Designing a minibinder against ribosomal protein eL22

The target was the large ribosomal subunit protein eL22 from Hamiltosporidium.

Target sequence: MSTIAAPKPLNNYEVDCSNLVKDNLLSVSEFLEFMQANMKINRKTNNLTENISLSTSGASLKIENISGVRVNKRYIKYLSNKFLYQKQLRDWVRVVSGGKECYKMEYFNVEKGKDE

Starting minibinder sequence: SRVDDIMRRIAEIVAAAGGDRAEALRRLEELAEEQKRVLRRRGLAGRIDDLVSLLALGVRFAFEPRMFRRVQRDLHKVFNQ

Computed backbone of the complex, before any changes:
Amino acid sequence: MSTIAAPKPLNNYEVDCSNLVKDNLLSVSEFLEFMQANMKINRKTNNLTENISLSTSGASLKIENISGVRVNKRYIKYLSNKFLYQKQLRDWVRVVSGGKECYKMEYFNVEKGKDE
Amino acid sequence: SRVDDIMRRIAEIVAAAGGDRAEALRRLEELAEEQKRVLRRRGLAGRIDDLVSLLALGVRFAFEPRMFRRVQRDLHKVFNQ
Repeated sequence: MSTIAAPKPLNNYEVDCSNLVKDNLLSVSEFLEFMQANMKINRKTNNLTENISLSTSGASLKIENISGVRVNKRYIKYLSNKFLYQKQLRDWVRVVSGGKECYKMEYFNVEKGKDE
Repeated sequence: SRVDDIMRRIAEIVAAAGGDRAEALRRLEELAEEQKRVLRRRGLAGRIDDLVSLLALGVRFAFEPRMFRRVQRDLHKVFNQ
């Protein structure tokens, strides 16, 4: 048996919350709990631990794929925005690309009514 | 008004912290507890999370006048003013 391992990070994601954590606007542990409760894999909630490992690393949420199940990057953005809505932060904070397989929470550019 | 007093105290807290945001956020805790008690007495405990977020946003945007006024406007909504 010879395997060239598929890159595990194809479905691994990170959400960098550092801008908000340092301002006491967001707890990554609370965000992790939200993701555990709301993330659906193959239309099932509470089936997460078989497929996905959620953890915190500093001010980032790490989403690691265990089983190779397909999890879209856009789904991660959707859930992140849903959390921000629950926290009443959507008017102040956007979820933007932070690079390959990474999102970052940033404050809106605020000087001239710039929306995204 | 209550919101005007809150905004003035945020500015004082930020000035006293001398640019140290962590210190400003620490000093903000007393103001937060005071205003939580006001919301609870008025039966508005459901607005406490909004209050806490807006106070922290006030510290974050203390030197950005447009956003500081937006915090002020949103605090008026929290207190029904």

All structures and binding outcomes described here were computed, and only experiments could confirm them.

The first candidate made two swaps in the starting binder, Phe61Asn and Val71Phe, and with these in place the target was predicted to be engaged far worse. Phe61, in helix 3, had rested against the target's Trp92, Tyr107 and Val110, while Val71, in helix 4, had met the same tryptophan. The candidate could not be placed reliably on the target. Trading an aromatic ring for a small polar amide probably removed useful packing, and the new ring at position 71 may have caused crowding, but the two effects could not be separated.

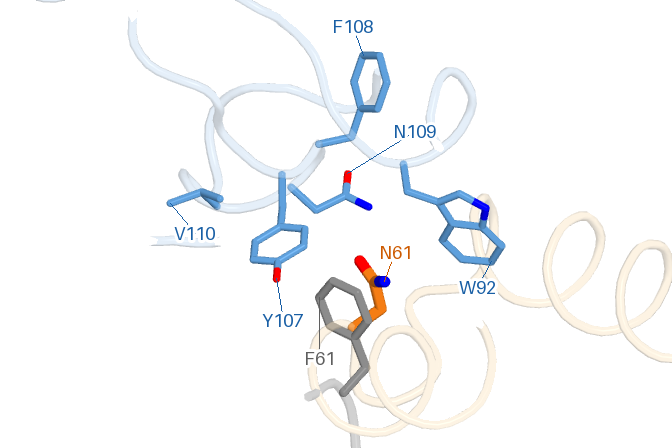
Phe61Asn, with the old side chain in gray, the new one in orange, and target residues including Trp92, Tyr107 and Val110 in blue. Throughout, dashed lines are the polar contacts of just the one model drawn; some don't hold up in repeat predictions, and the text doesn't count them.

Leu25Lys, in helix 2, left the binder with weaker predicted binding than the starting design. The binder's leucine had lain against the target's Asp23 and Asn24, whereas lysine kept only the contact with Asn24. A positive charge near an aspartate might look attractive, yet no salt bridge appeared. The branched leucine seemed to fit this spot better than a long, flexible, charged side chain.

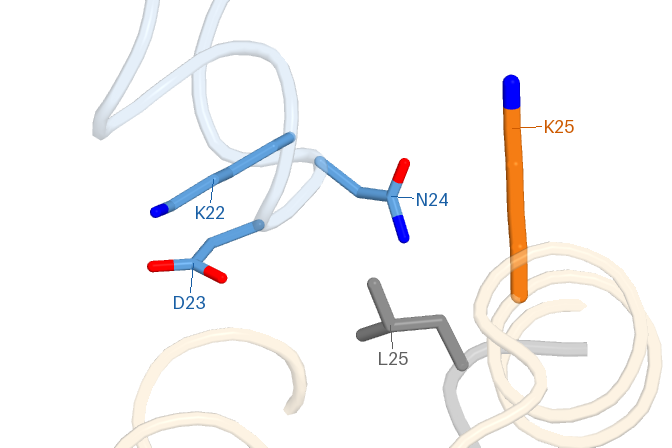
The binder's Leu25Lys swap beside target residues Lys22, Asp23 and Asn24.

The calculations indicated that Asp50Lys and Met67Gln together favored complex formation with the target. In helix 3, Asp50 had only grazed the target's Gln88, but the longer lysine lay against that residue and donated a hydrogen bond to its backbone, which a charged aspartate cannot do. In helix 4, Met67 had packed against the target's Trp92 and Val110, while glutamine made just light contact with Trp92 and Phe108. The new hydrogen bond was a plausible source of the gain, although neither swap was tested alone. Both were carried forward in the best design so far.

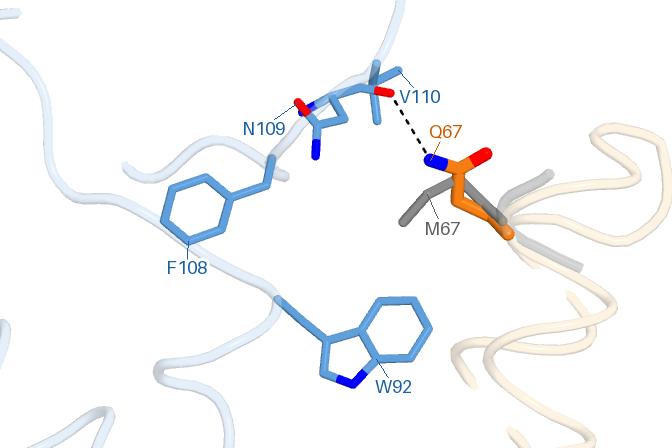
The binder's Met67Gln swap with target residues Trp92, Phe108, Asn109 and Val110.

With Glu64Ile in place, the modelled binder engaged the target far worse than the best design so far. Glu64 sat in the loop between helices 3 and 4 and had no persistent contact with the target, yet the isoleucine version had no dependable binding arrangement. The contacts did not explain this result. One possibility was that a hydrophobic, beta-branched residue suited the turn poorly and disturbed the helices on either side.

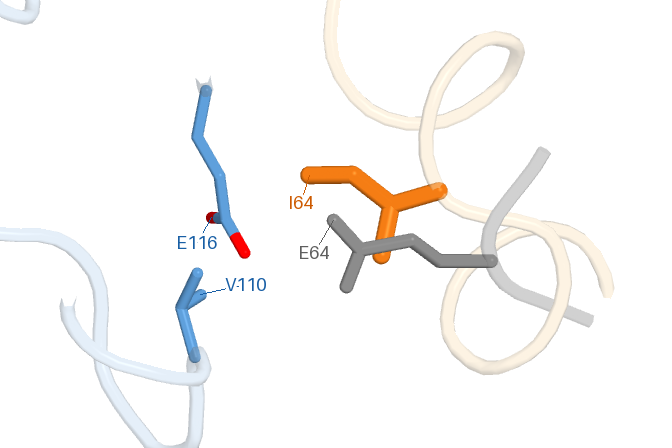
Glu64Ile, with the candidate laid onto the earlier design's pose, near target residues Val110 and Glu116.

The pair Leu25Ile and Arg70Phe made for a much weaker binder in the predictions. Arg70, in helix 4, had hydrogen-bonded to the backbone of the target's Asp91 and leaned on both Asp91 and Trp92. Phenylalanine, whose side chain cannot donate such a bond, merely brushed Trp92. At binder position 25, isoleucine held on to the target's Asn24 but lost Asp23. Either loss could have mattered, and placing an aromatic ring near the tryptophan had not been enough to produce good packing.

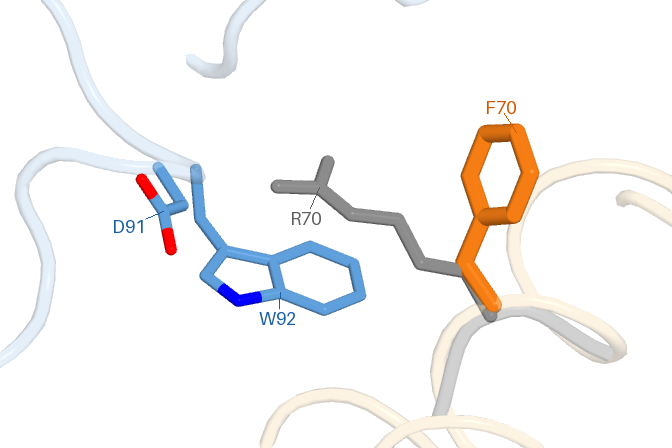
The binder's Arg70Phe swap next to target residues Asp91 and Trp92.

According to the calculations, Arg21Glu disfavored complex formation relative to the best design so far. Arg21, in helix 2, had formed a salt bridge with the target's Asp23. Glutamate, carrying the same charge as that aspartate, found no lasting partner, and the binder's Leu25 also lost its contact with Asp23. A hydrogen bond appeared between the binder's Asp74 and the target's Trp92, but apparently did not make up for these losses.

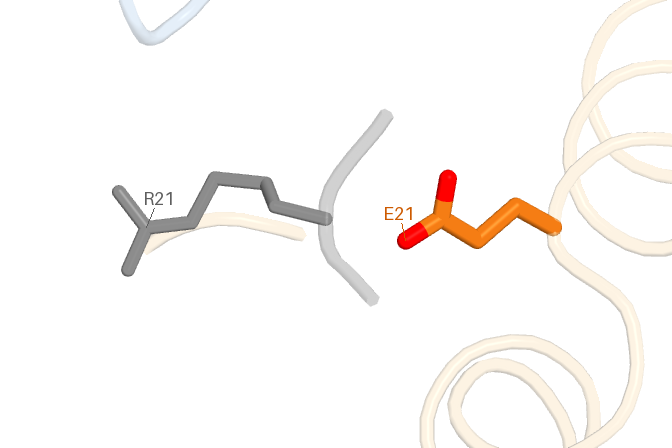
Arg21Glu, with the old binder laid onto the new pose and no target residue close enough to be drawn.

With Leu57Met in helix 3, predicted engagement of the target fell far below that of the best design so far. Leu57 had nestled against the target's Leu25, Trp92 and Tyr107, and methionine kept the first two contacts but not the third. The penalty was large for an exchange between hydrophobic residues of similar size. It suggested that this patch depended on the branched shape of leucine as well as on its nonpolar character.

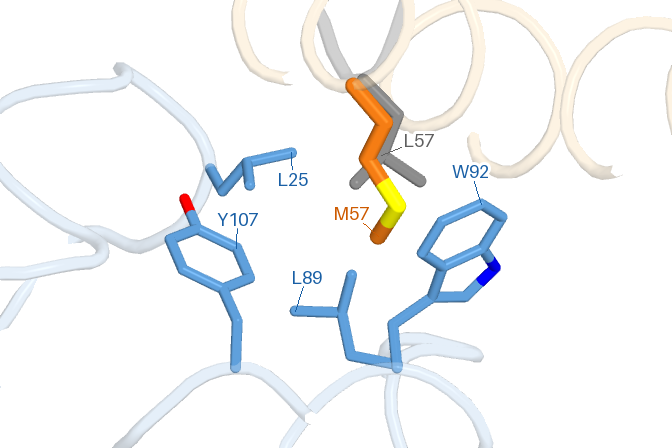
The binder's Leu57Met swap among target residues Leu25, Leu89, Trp92 and Tyr107.

Arg21Lys gave a binder expected to be weaker than the best design so far. Lysine preserved the salt bridge with the target's Asp23, but the binder's Leu25 no longer packed against that aspartate. Positive charge alone therefore seemed insufficient. The longer reach and broad guanidinium group of arginine may have held Asp23 in a geometry that also suited the neighboring leucine.

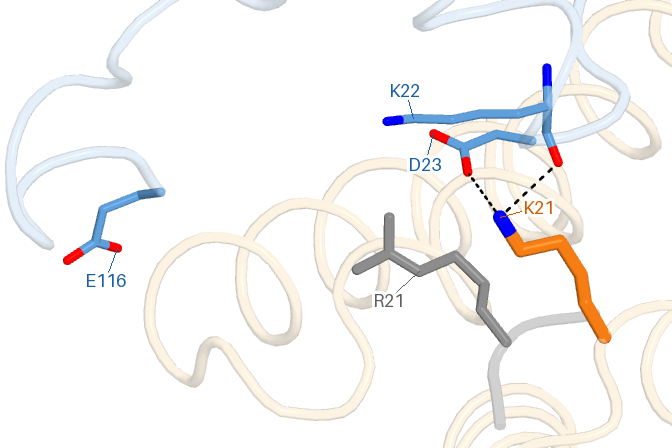
The binder's Arg21Lys swap with target residues Lys22, Asp23 and Glu116.

The modelling indicated that Val71Leu strongly disfavored complex formation. Both side chains packed against the target's Trp92, so the local partner was unchanged. The losses lay farther away, where the binder's Leu25 parted from the target's Asn24 and the binder's Arg60 lost its packing against the target's Asp23. One extra carbon beside the tryptophan may have shifted the whole binder enough to loosen another part of the interface.

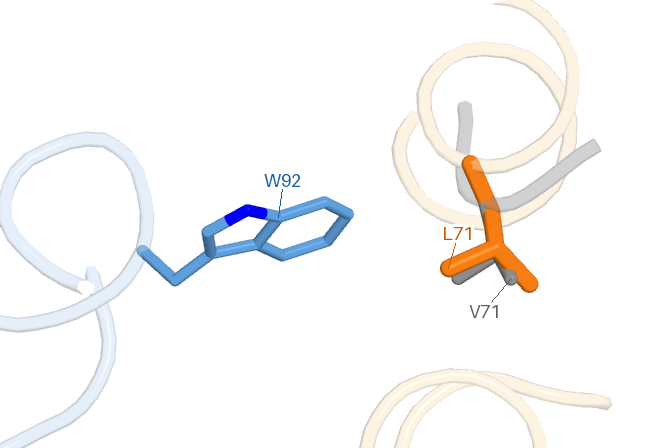
The binder's Val71Leu swap beside the target's Trp92.

Once Leu57Phe and Arg70Ala were introduced, the target was predicted to be held far less well than by the best design so far. Leu57 had contacted the target's Leu25, Trp92 and Tyr107, and Arg70 had bonded to the target's Asp91 backbone while lying against Asp91 and Trp92. No trustworthy complex emerged for the candidate. A rigid ring may have fitted the leucine's space badly, and alanine was too short to replace the arginine, but their shares in the result were unknown.

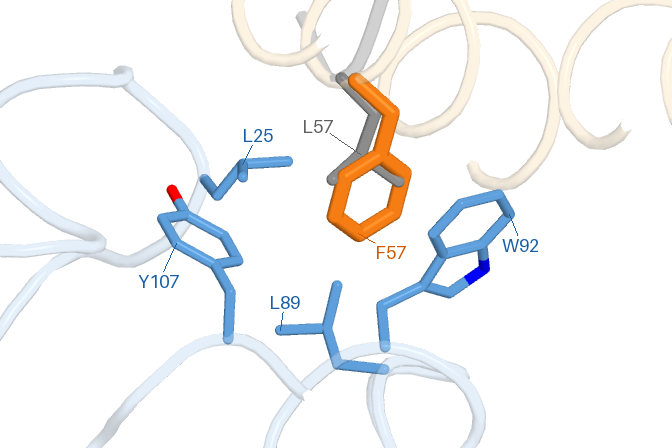
The binder's Leu57Phe swap among target residues Leu25, Leu89, Trp92 and Tyr107.

Leu57Tyr on its own left the binder far weaker in computed binding. Where leucine had packed against the target's Leu25, Trp92 and Tyr107, tyrosine gave no reliable placement from which to read contacts. Its bulky ring and polar hydroxyl probably matched this hydrophobic patch poorly. Taken with the methionine result, this pointed to a narrow preference for shape at position 57.

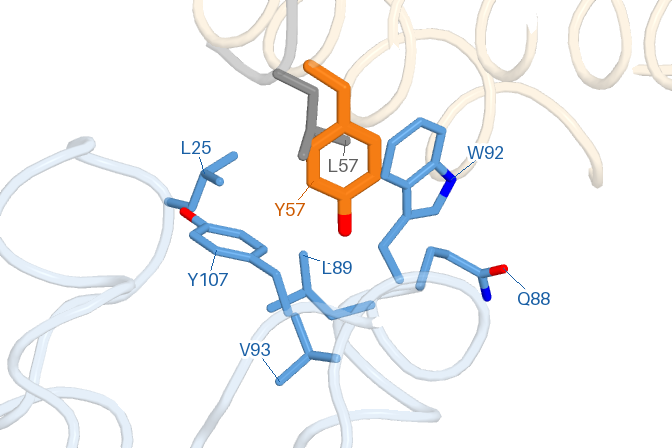
The binder's Leu57Tyr swap with target residues including Leu25, Leu89, Trp92 and Tyr107.

Ala56Leu and Arg60Gly, both in helix 3, were together calculated to disfavor complex formation by a wide margin. Ala56 had sat against the target's Leu25, while Arg60 had formed a salt bridge with the target's Asp23 and packed against Asp23 and Tyr107. The candidate's position on the target was uncertain. Glycine removed the charged side chain and tends to destabilize helices, while leucine may have been too large for the alanine's place. Either change could have been responsible.

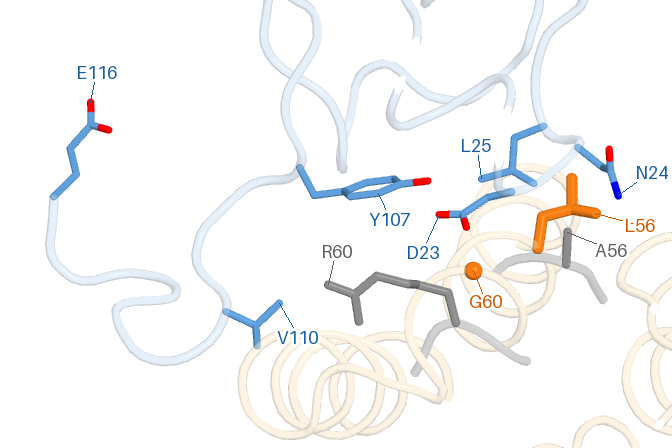
The binder's Arg60Gly and Ala56Leu swaps with target residues including Asp23, Asn24, Leu25 and Tyr107.

With Arg21Leu in place, modelled engagement of the target was far poorer than for the best design so far. The salt bridge to the target's Asp23 gave way to packing against its Lys22, and the binder's Lys50 stopped packing against the target's Gln88. All three replacements for Arg21 had thus fallen short, consistent with a need for both its charge and its shape. The contacts did not clearly explain why leucine fared worse than the charge reversal.

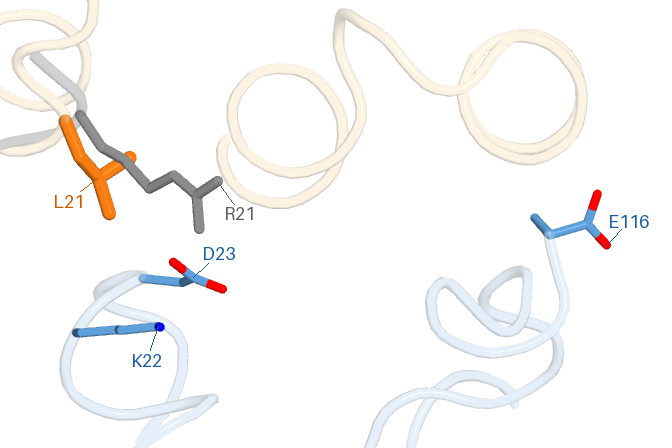
The binder's Arg21Leu swap with target residues Lys22, Asp23 and Glu116.

Gln67Phe combined with Asp74Ile produced a binder predicted to be much weaker. Both original residues lay in helix 4 and had made only glancing contacts, Gln67 with the target's Trp92 and Phe108, and Asp74 with Trp92. Hydrophobic replacements might have been expected to pack against these aromatic residues, but no convincing bound arrangement was found. The two polar residues may have suited a partly exposed edge of the interface better, though the pair did not reveal which swap mattered.

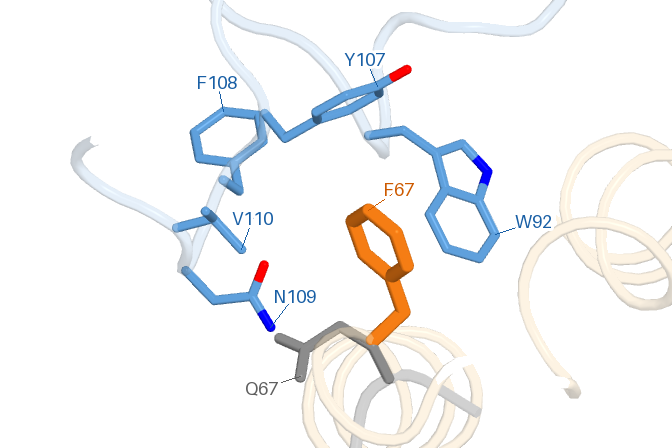
The binder's Gln67Phe swap with target residues including Trp92, Tyr107, Phe108 and Val110.

The calculations indicated that Ser53Ile, in helix 3, favored complex formation over the best design so far. Serine had lightly touched the target's Leu25, Lys87 and Leu89, and isoleucine did the same while also brushing Gln88. The clearer changes came elsewhere. The binder's Arg66 gained packing against the target's Val110, and its Gln67 gained a hydrogen bond to the target's Phe108 backbone, while its Lys50 lost the bond to the Gln88 backbone. The larger nonpolar side chain may have adjusted how the binder sat, or steadied the helix. Ser53Ile joined Asp50Lys and Met67Gln in the new best design so far.

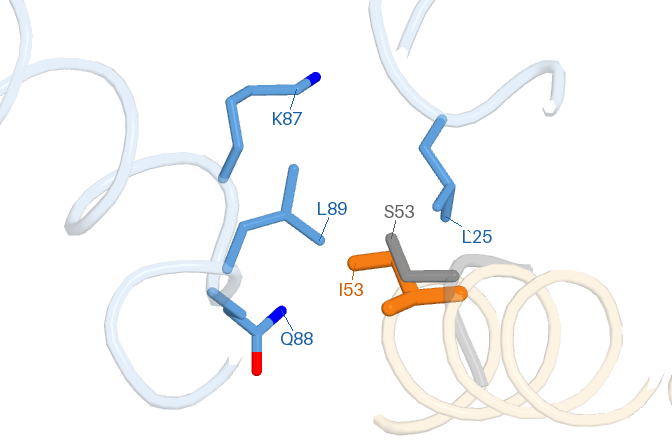
The binder's Ser53Ile swap with target residues Leu25, Lys87, Gln88 and Leu89.

With Leu57Arg and Glu64Asp added to that design, the target was predicted to be engaged far worse. Leu57 had been packing against the target's Leu25 and Trp92, and the loop residue Glu64 had come to lie against the target's Glu111 despite their like charges. The candidate could not be positioned with any certainty. Burying arginine in a hydrophobic patch was a likely cost, but a contribution from the shorter, still negative aspartate could not be excluded.

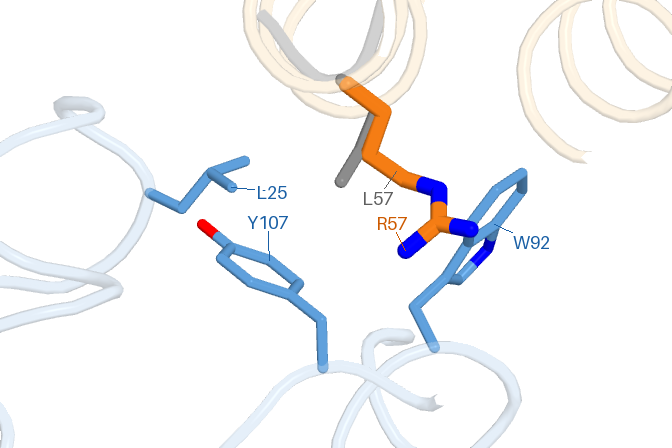
Leu57Arg, with the candidate laid onto the earlier design's pose, among target residues Leu25, Trp92 and Tyr107.

Leu57Tyr, now made in the design containing Ile53, again left a far weaker binder by prediction. The leucine had rested on the target's Leu25 and Trp92, and the tyrosine version once more lacked a credible bound structure. Changing position 53, one helical turn away, had apparently done nothing to accommodate a large ring here.

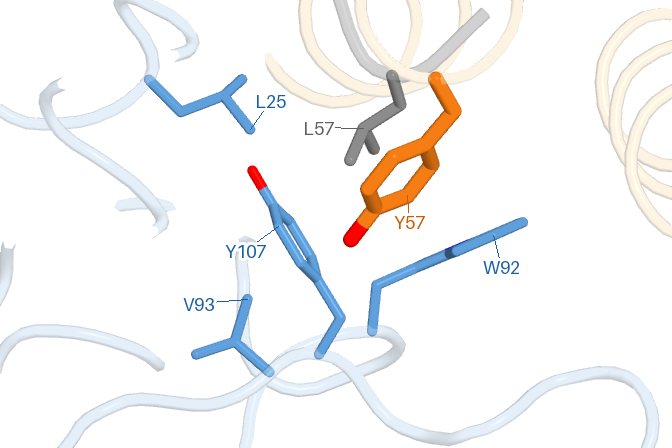
The binder's Leu57Tyr swap with target residues Leu25, Trp92, Val93 and Tyr107.

Gln67Leu was computed to disfavor complex formation compared with the best design so far. Gln67 had packed against the target's Trp92 and Val110, hydrogen-bonded to the Phe108 backbone, and used its own backbone to bond with Glu111. Leucine retained only the Val110 contact, and the binder's Arg66 also lost its backbone hydrogen bond to Glu111. The binder's Lys50 regained its bond to the target's Gln88, and its Glu64 no longer lay against the like-charged Glu111, but these changes did not compensate. The glutamine amide seemed to help secure this target loop in a way that leucine could not.

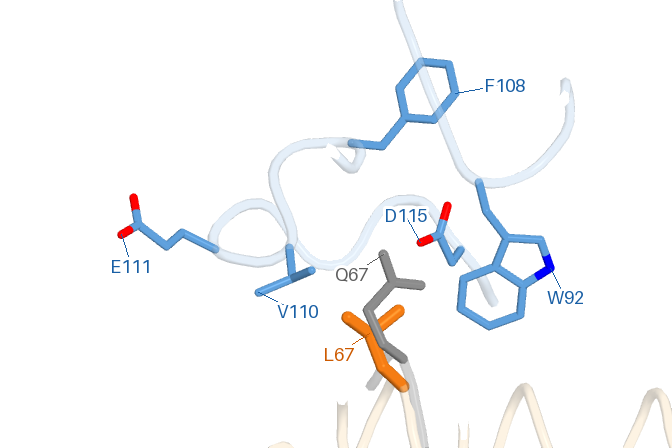
The binder's Gln67Leu swap with target residues including Trp92, Phe108, Val110 and Glu111.

The best design overall carried Asp50Lys, Ser53Ile and Met67Gln. It was predicted to bind far better than the starting design, and its interface was modelled with confidence.

Final minibinder sequence: SRVDDIMRRIAEIVAAAGGDRAEALRRLEELAEEQKRVLRRRGLAGRIDKLVILLALGVRFAFEPRQFRRVQRDLHKVFNQ

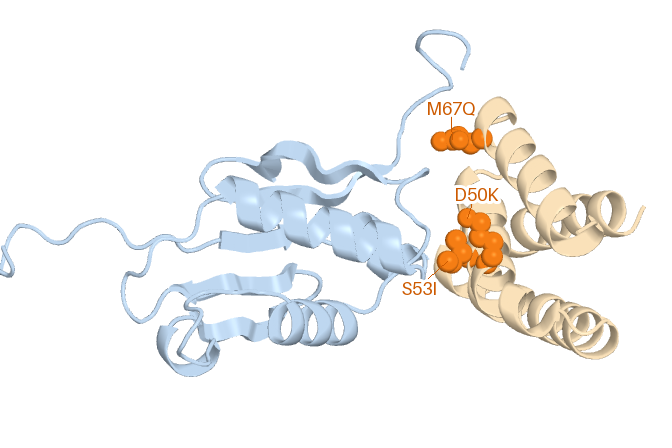
The whole final complex, with the target in pale blue, the binder in pale orange, and the side chains changed by Asp50Lys, Ser53Ile and Met67Gln as orange spheres.

The predictions favored a binder with a closely fitted hydrophobic center over the target's Leu25, Trp92 and Tyr107. On the binder, this meant a small Ala56, a branched Leu57, an aromatic Phe61 and a compact Val71. The evidence was most direct at positions 57 and 71, where even conservative single swaps carried large penalties, whereas positions 56 and 61 were changed only in pairs. Isoleucine was preferred to serine at nearby position 53, although its own contacts were light.

Around that center, the predictions favored specific polar contacts. The binder's Arg21 and Arg60 both formed salt bridges with the target's Asp23, with the binder's Leu25 packed alongside. Gln67 and Arg70 of the binder combined packing against the target's Trp92 with hydrogen bonds to the target backbone at Phe108 and Asp91, respectively. The binder's Lys50 lay against the target's Gln88, and its Arg66, which was never varied, reached the target's Val110, Glu111 and Asp115. The changes to avoid, on these computed results, were reshaping or enlarging the central side chains, replacing the interface arginines (even with lysine at position 21), placing lysine at binder position 25, and exchanging Glu64 or Gln67 for hydrophobic residues.